The target is a DUF3846 domain-containing protein from Bifidobacterium, and the sequence used here may be just one domain of it.

Target sequence: MKAYVYDATTQQAHVEEFEPEGALRMLQTAVGGCVECCTPDMLRVRNIDMWVNEECLLLDDAPFAFTVLVNNHPVPVFGNAVFTRVDEQGDTVGLTDGDLAVLEHMLA

Starting binder, a 76-residue minibinder: MNPEIDILFMKIKLAYDKIKRKIETGTNLDLAKRLIEARARLIREAKELMKEYGTEEDEKTVKEYEKEGIMNYNFN

Folding the sequences together gives this model.
């Protein structure tokens, strides 16, 4: 399965492969802690979730990543962000090639 | 404006929104309490930078952040 990982320190992204049973560990490792879901408006209609570190603002030096619209309001993201697809059961699944193309254009 | 002040203001504003949402939904209130403390720290950092780099408008902004009442929220 494929996830898209945005590294706030380098301002670059990469595709990360993961097994379904390892999804939570992959998310937590990529963001550096416990995750929360914060989905931009343009991704919600595509069933793409965005995961960030829920304790990011407790850290002294969380780098700025980017700003997105959430419910039509600008929301700044600090620290790494990870993108995955969600299925009808609410389970985390891999991104399609079409999803990756959208994310690359959104974050370029 | 000083870019460090701008980043601090973004963090202070984001923390407020996260705290307010958690209080309103009653979810993860332990994290909300920790975010209140972190926001207070960010405000103090912004005030230190104001001594050398802040504009009069920046000083008004940080005073508005200090007046926001979520710092006194009772978690009982």
């Amino acid at each position: 399965m494929k996830a898209y990982v945005y590294d706030a320190t380098t301002q670059q992204a990469h595709v990360e492969e993961f097994e379904p049973e390892g999804a939570l560990r992959m998310l937590q490792t990529a963001v550096g802690g416990c995750v929360e879901c914060c989905t931009p408006d343009m991704l919600r209609v595509r069933n793409i979730d965005m995961w960030v570190n829920e304790e990011c603002l407790l850290l002294d030096d969380a780098p700025f990543a980017f700003t997105v619209l959430v419910n039509n309001h600008p929301v700044p993201v600090f620290g790494n962000a990870v993108f995955t697809r969600v299925d009808e059961q609410g389970d985390t699944v891999g991104l399609t090639d079409g999803d990756l193309a959208v994310l690359e254009h959104m974050l370029a | 404006m000083n870019p460090e002040i701008d980043i601090l203001f973004m963090k202070i504003k984001l923390a407020y929104d996260k705290i307010k949402r958690k209080i309103e939904t009653g979810t993860n209130l332990d994290l909300a309490k920790r975010l209140i403390e972190a926001r207070a720290r960010l405000i103090r950092e912004a005030k230190e930078l104001m001594k050398e780099y802040g504009t009069e408008e920046d000083e008004k902004t940080v005073k508005e952040y200090e007046k926001e009442g979520i710092m006194n929220y009772n978690f009982n």

The target's site combines hydrophobic residues (L57 and L58 in a helix, F64 in a loop, P76 and F78 in a strand) with the acidic E36, E54 and E55. The binder meets it with helices 1 and 2. All structures and binding outcomes here are computed predictions, not measurements. Each step mutates the best design so far, called the baseline.

## Step 1: L31M and A38I

In binder helix 2, L31 rests against target E54, E55 and L58, while A38 grazes L57 and L58. Would the binder be predicted to bind better or worse after L31M and A38I?

Far worse. The model cannot place the variant reliably, so the baseline stays. Flexible methionine may fit less snugly than leucine, or isoleucine may crowd alanine's small space.

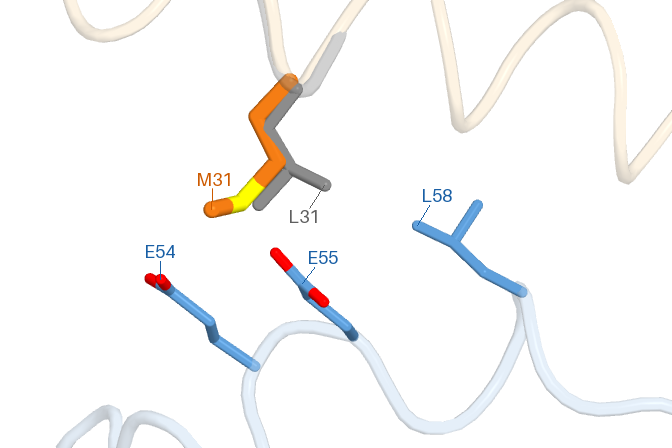
L31M near target E54, E55 and L58, overlaid on the baseline's pose, with the old side chain gray, the new one orange and target residues blue. These views use one predicted model apiece and draw its polar contacts as dashes; the discussion ignores those that don't recur across predictions.

## Step 2: I7V, L31Q and L35M

Binder I7, in helix 1, brushes target F64 and F78. L31 lies against E54, E55 and L58, and L35 against L58. Is predicted binding gained or reduced with I7V, L31Q and L35M?

Sharply reduced, with no dependable bound structure. Polar glutamine may cover target L58 poorly, though the other mutations could share the blame.

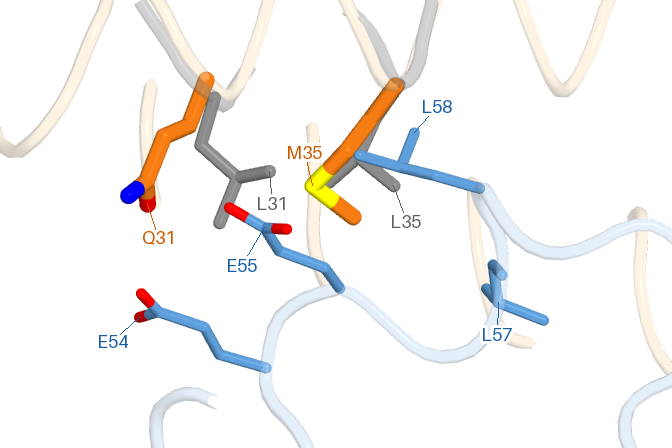
L31Q and L35M, overlaid on the baseline's pose, near target E54, E55, L57 and L58.

## Step 3: L42F

Binder L42, in helix 2, makes no lasting contact with the target. Judge the L42F variant: does predicted binding drop?

No, it climbs. F42 reaches target L57, and binder L35 now meets L57 too. The larger ring probably bridges a gap that leucine leaves, burying more hydrophobic surface. This variant becomes the baseline.

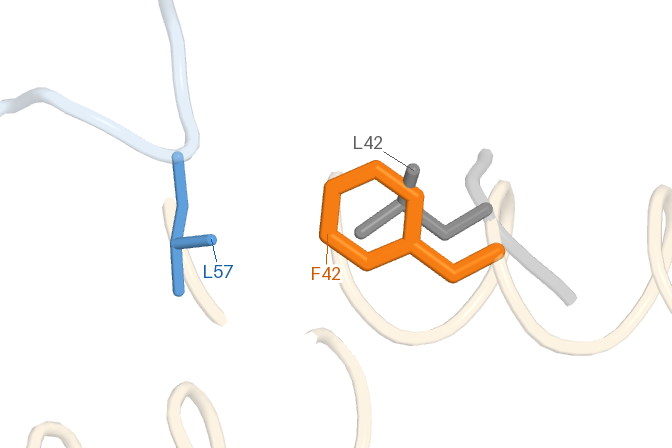
L42F beside target L57.

## Step 4: A15Q and K18T

In binder helix 1, A15 skims target L57, while K18 leans on L57 and forms a salt bridge with E36. Should we expect better or worse binding after A15Q and K18T?

Worse. Q15 hydrogen-bonds to the backbone of L57, but T18 only grazes E54 and L57. Elsewhere, new contacts include a salt bridge from binder K22 to target E54, while losses include the one from binder R34 to target E55. Short, uncharged threonine cannot replace lysine's bridge to E36, a plausible reason for the decline. The baseline stays.

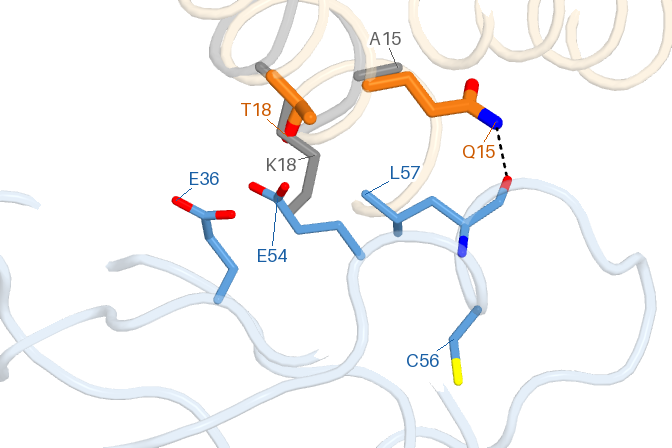
K18T and A15Q near target E36, E54 and L57.

## Step 5: M10A, A15E and R34L

Binder M10 nestles against target F64, P76 and F78, and A15 lightly touches L57. R34 pairs with E55 and lies along L58. Is modelled binding gained or reduced with M10A, A15E and R34L?

Greatly reduced, and the binder's position becomes uncertain. The set shortens a hydrophobic side chain, removes a salt-bridging arginine and adds negative charge near an acidic site. Any of these could be responsible.

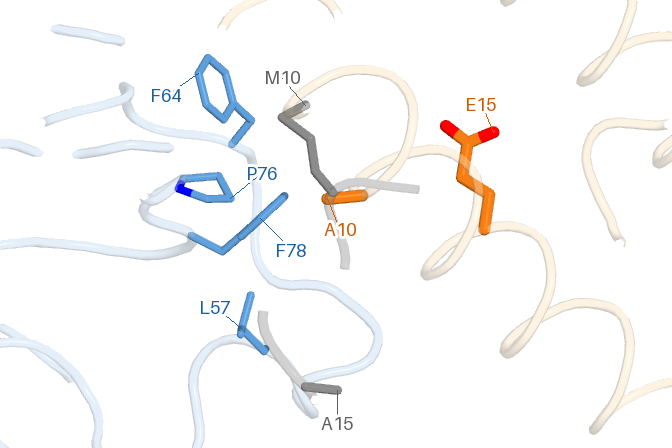
M10A and A15E with target L57, F64, P76 and F78.

## Step 6: L31A, L35N and A38L

In helix 2, binder L31 contacts target E54, E55 and L58. L35 covers L57 and L58, which A38 only brushes. With L31A, L35N and A38L, does predicted binding drop?

Yes, steeply, and no trustworthy complex emerges. A small residue and a polar one likely leave the target's leucines poorly covered, and the added bulk at 38 may not compensate or may itself clash.

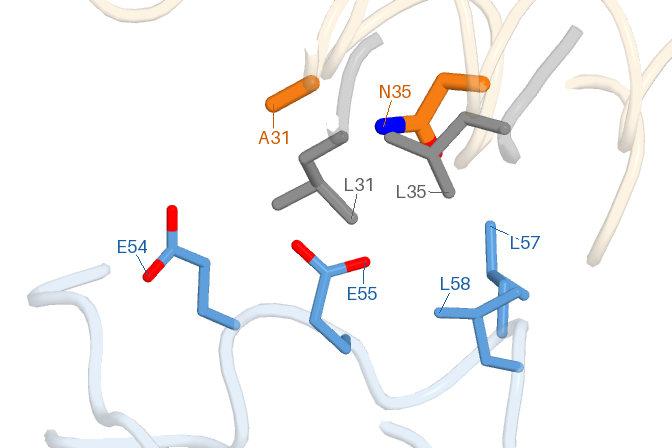
L31A and L35N with target E54, E55, L57 and L58.

## Step 7: M10Y, L14M and K18R

Along helix 1, binder M10 meets target F64, P76 and F78, and L14 meets L57, P76 and F78. K18 bridges to E36 and touches L57. Would predicted binding be better or worse after M10Y, L14M and K18R?

Much worse, with no reliable placement. Arginine keeps the charge and both other replacements remain largely hydrophobic, so shape may matter here as well as chemical class.

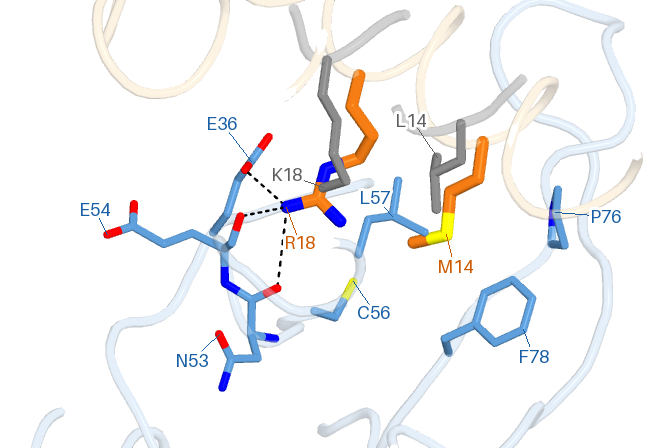
L14M and K18R near target E36, L57, P76 and F78.

## Step 8: I7Y and L14M

Binder I7 sits against target F64, and L14 against L57, P76 and F78. Is binding expected to be gained or reduced with I7Y and L14M?

Heavily reduced, again without a credible bound structure. Sharing L14M with step 7 casts suspicion on losing leucine's branched shape, but tyrosine could also be too large for position 7.

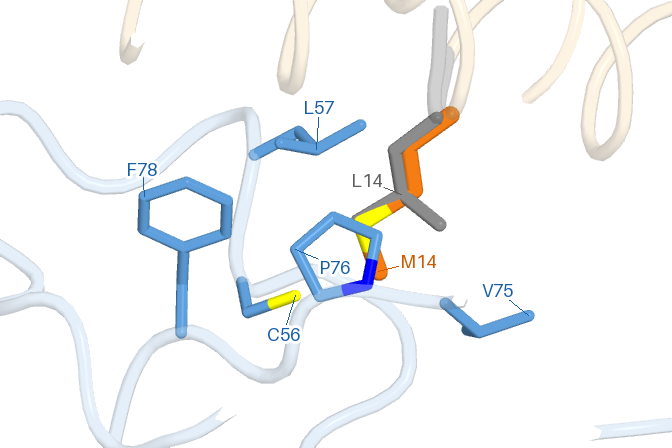
L14M with target L57, V75, P76 and F78.

## Step 9: M1S and K22Y

Binder M1, at the chain's start, has no stable target contact. K22, in helix 1, only grazes target E36 in this baseline. Judge the M1S and K22Y variant: does computed binding drop?

No, it rises. Y22 hydrogen-bonds to E36, while S1 stays out of contact. Binder R21 gains a salt bridge to E36, and K18 trades its contact with L57 for a hydrogen bond to the backbone of target E54. This polar network is the likelier cause, although neither mutation is tested alone. Both enter the baseline.

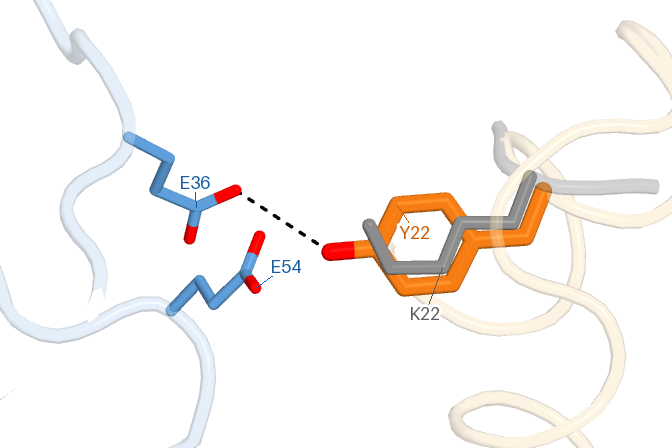
K22Y near target E36 and E54.

## Step 10: I7T, K11R and L35I

Binder I7 touches target F64 and F78, K11 lies across L57 and F78, and L35 covers L57 and L58. Would the binder be predicted to bind better or worse after I7T, K11R and L35I?

Worse. R11 keeps lysine's contacts and hydrogen-bonds to the backbone of target A62, and binder K18 regains L57. However, T7 only skims F78, and I35 scarcely reaches L57 and L58. The thinner hydrophobic contact probably outweighs the gains, and the baseline stays.

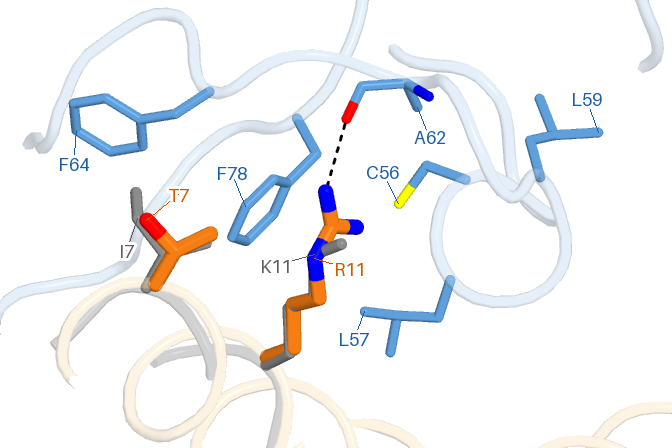
K11R and I7T near target L57, A62, F64 and F78.

## Step 11: L31A

Binder L31 rests against target E54 and L58. Is predicted binding gained or reduced with L31A alone?

Reduced. A31 merely brushes E55, and the hydrogen bond from binder Y22 to target E36 disappears. This isolates the value of L31: alanine seems too short to cover L58, and the loss may loosen neighboring contacts.

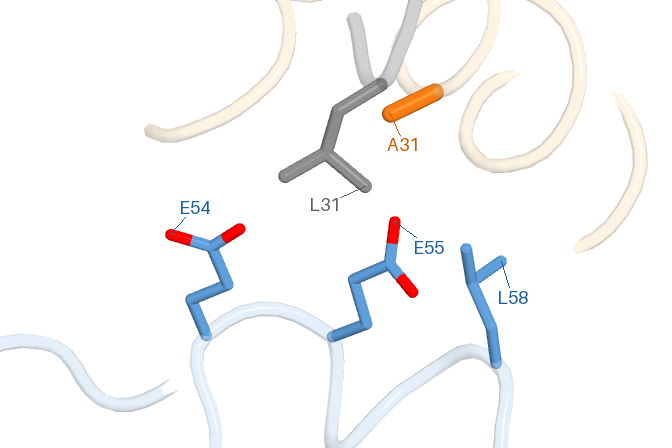
L31A with target E54, E55 and L58.

## Step 12: R41K, E59R and Y73E

Binder R41 in helix 2, E59 in helix 3 and Y73 in a loop all lack persistent target contacts. With R41K, E59R and Y73E, does modelled binding drop?

No, it improves, and all three join the baseline. None of the new side chains holds a contact either, so the interface does not explain the gain, and no single mutation can be credited.

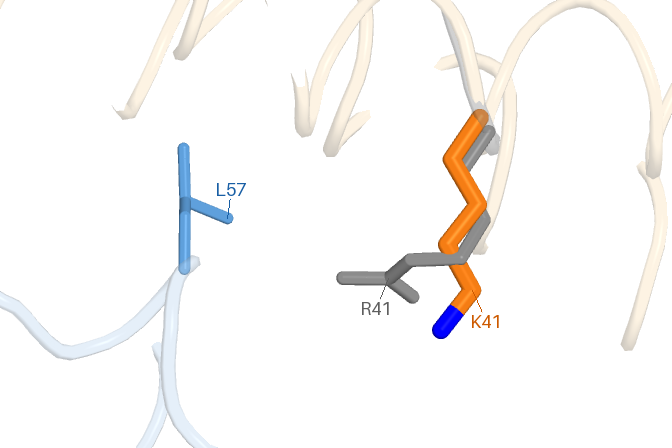
R41K with target L57.

## Step 13: K60R and K63A

Binder K60 and K63 sit in helix 3, away from the target. Should we expect better or worse binding after K60R and K63A?

Neither, it should be similar. R60 and A63 also stay clear of the target, which probably explains the tolerance. The baseline is unchanged.

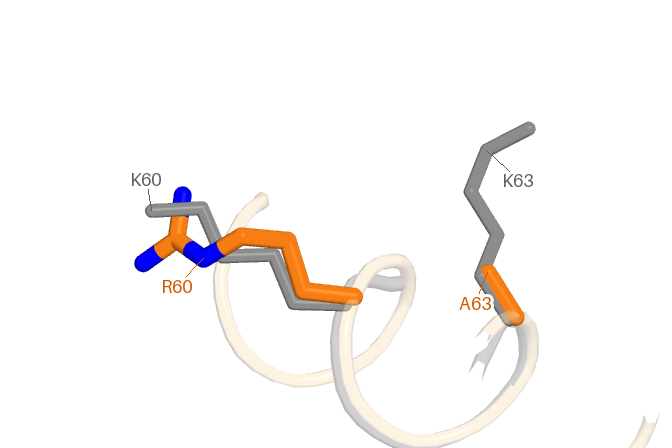
K60R and K63A, with no target residue close enough to draw.

## Step 14: I23L

Binder I23 follows Y22 in helix 1 but does not engage the target. Is predicted binding gained or reduced with I23L?

Neither; it is about the same. L23 makes no lasting contact, and a similar-sized hydrophobic side chain likely disturbs little. The baseline keeps I23.

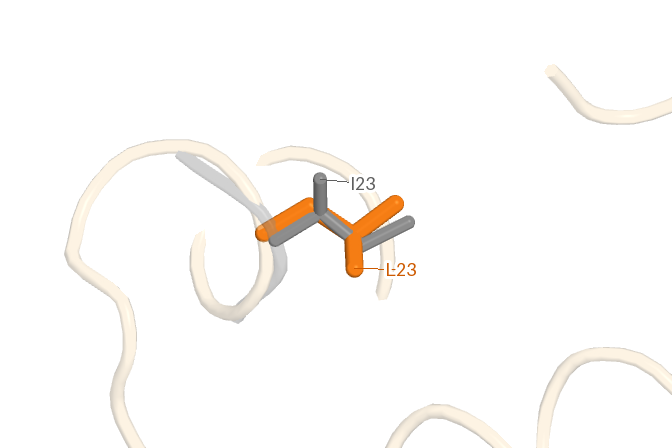
I23L, with no target residue close enough to draw.

## Step 15: R39N

Binder R39, in helix 2, has no regular partner on the target. Judge the R39N variant: does predicted binding drop?

No, it holds roughly steady. N39 has no partner either, so this positive charge appears dispensable. With no gain, R39 stays.

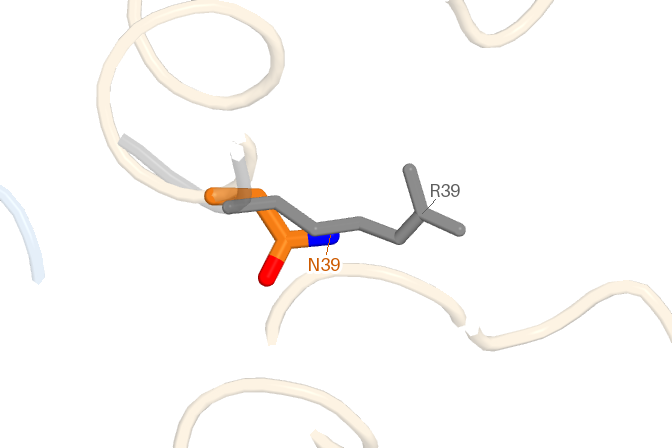
R39N, with no target residue close enough to draw.

## Step 16: L14M, R21E and F42L

Binder L14 contacts target L57, P76 and F78, R21 bridges to E36, and F42 touches L57. Would computed binding be better or worse after L14M, R21E and F42L?

Far worse. M14 keeps L57 and F78 but loses P76, while E21 and L42 fall out of contact. The hydrogen bonds from binder K18 to target E54 and from Y22 to E36 also vanish. E21 probably repels E36, and F42L undoes the mutation favored in step 3, so several losses may add up.

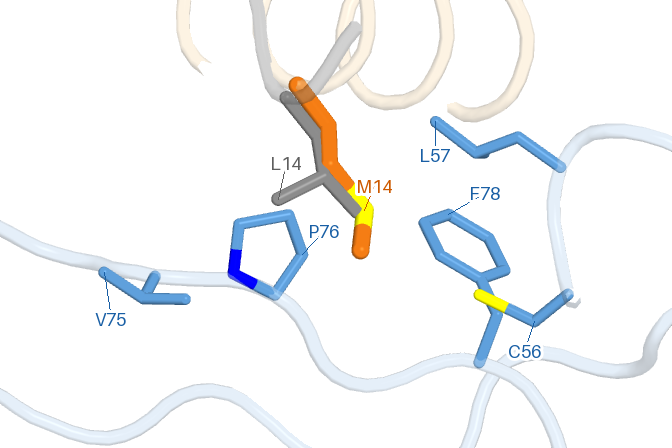
L14M with target L57, V75, P76 and F78.

## Step 17: F42Y

The ring of binder F42 lies against target L57. Is predicted binding gained or reduced with F42Y, which adds just a hydroxyl group?

Strongly reduced. The binder adopts a different pose, with Y42 hydrogen-bonded to target E36. The hydroxyl may be poorly accommodated beside hydrophobic L57, and its new bond does not make up for leaving the old arrangement. F42 stays.

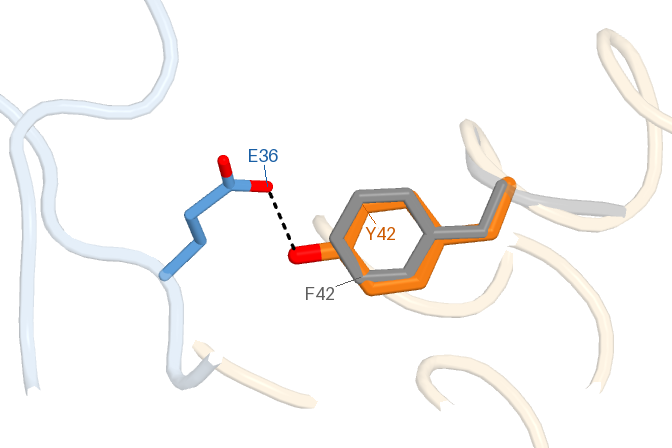
F42Y with target E36, the baseline binder overlaid on the variant's pose.

## Step 18: K11T, L14V and R34Y

Binder K11 and L14 both contact target L57 and F78, with L14 also reaching P76. R34 bridges to E55 and lies along L58. With K11T, L14V and R34Y, does predicted binding drop?

Yes, by a lot, and the binder sits differently. T11 now meets target E36 and V14 meets C37, while Y34 touches L24 and V35 and hydrogen-bonds to the V35 backbone. Shortening the helix 1 side chains while removing a salt bridge likely undermines the original fit. The baseline stays.

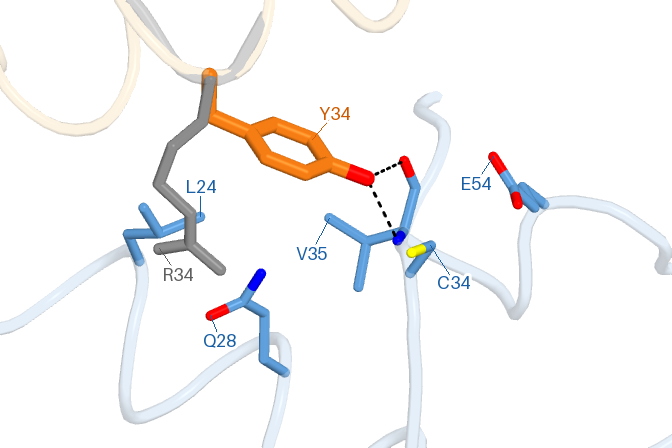
R34Y near target L24 and V35, the baseline binder overlaid on the variant's pose.

## The resulting design

The best design is the baseline from step 12, carrying M1S, K22Y, R41K, L42F, E59R and Y73E. It is predicted to bind far better than the starting binder, with a confidently modelled interface.

Final sequence: SNPEIDILFMKIKLAYDKIKRYIETGTNLDLAKRLIEARAKFIREAKELMKEYGTEEDRKTVKEYEKEGIMNENFN

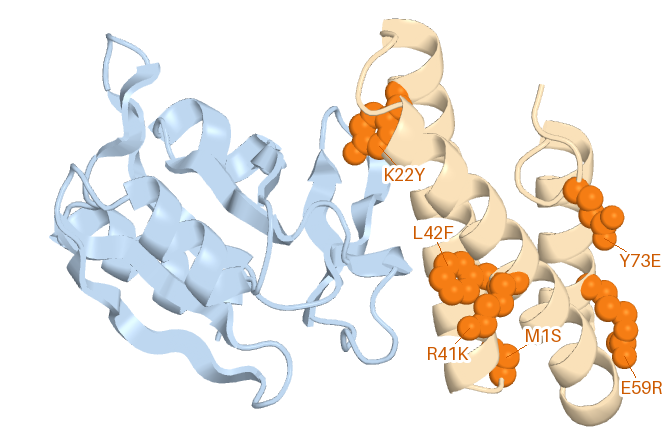
The final complex, with the target pale blue, the binder pale orange and side chains that differ from the start as orange spheres.

The predictions favor close hydrophobic coverage of target L57, L58, F64, P76 and F78. Binder helix 1 supplies I7, M10, L14 and the long side chain of K11, while helix 2 supplies L31, L35 and F42. Single mutations support leucine over alanine at 31, and phenylalanine over leucine or tyrosine at 42. Evidence for the other positions comes from contacts and combined mutations.

For the target's acidic residues, the predictions favor positive charges and hydrogen-bond donors. Binder K18, R21 and Y22 gather around target E36, K18 also bonds to the E54 backbone, and R34 pairs with E55.

They argue against shortening the hydrophobic side chains or making them polar, removing or reversing the charges facing those glutamates, and assuming that methionine can stand in for leucine. Binder positions 23, 39, 60 and 63, outside the interface, tolerate the replacements tried with little predicted effect.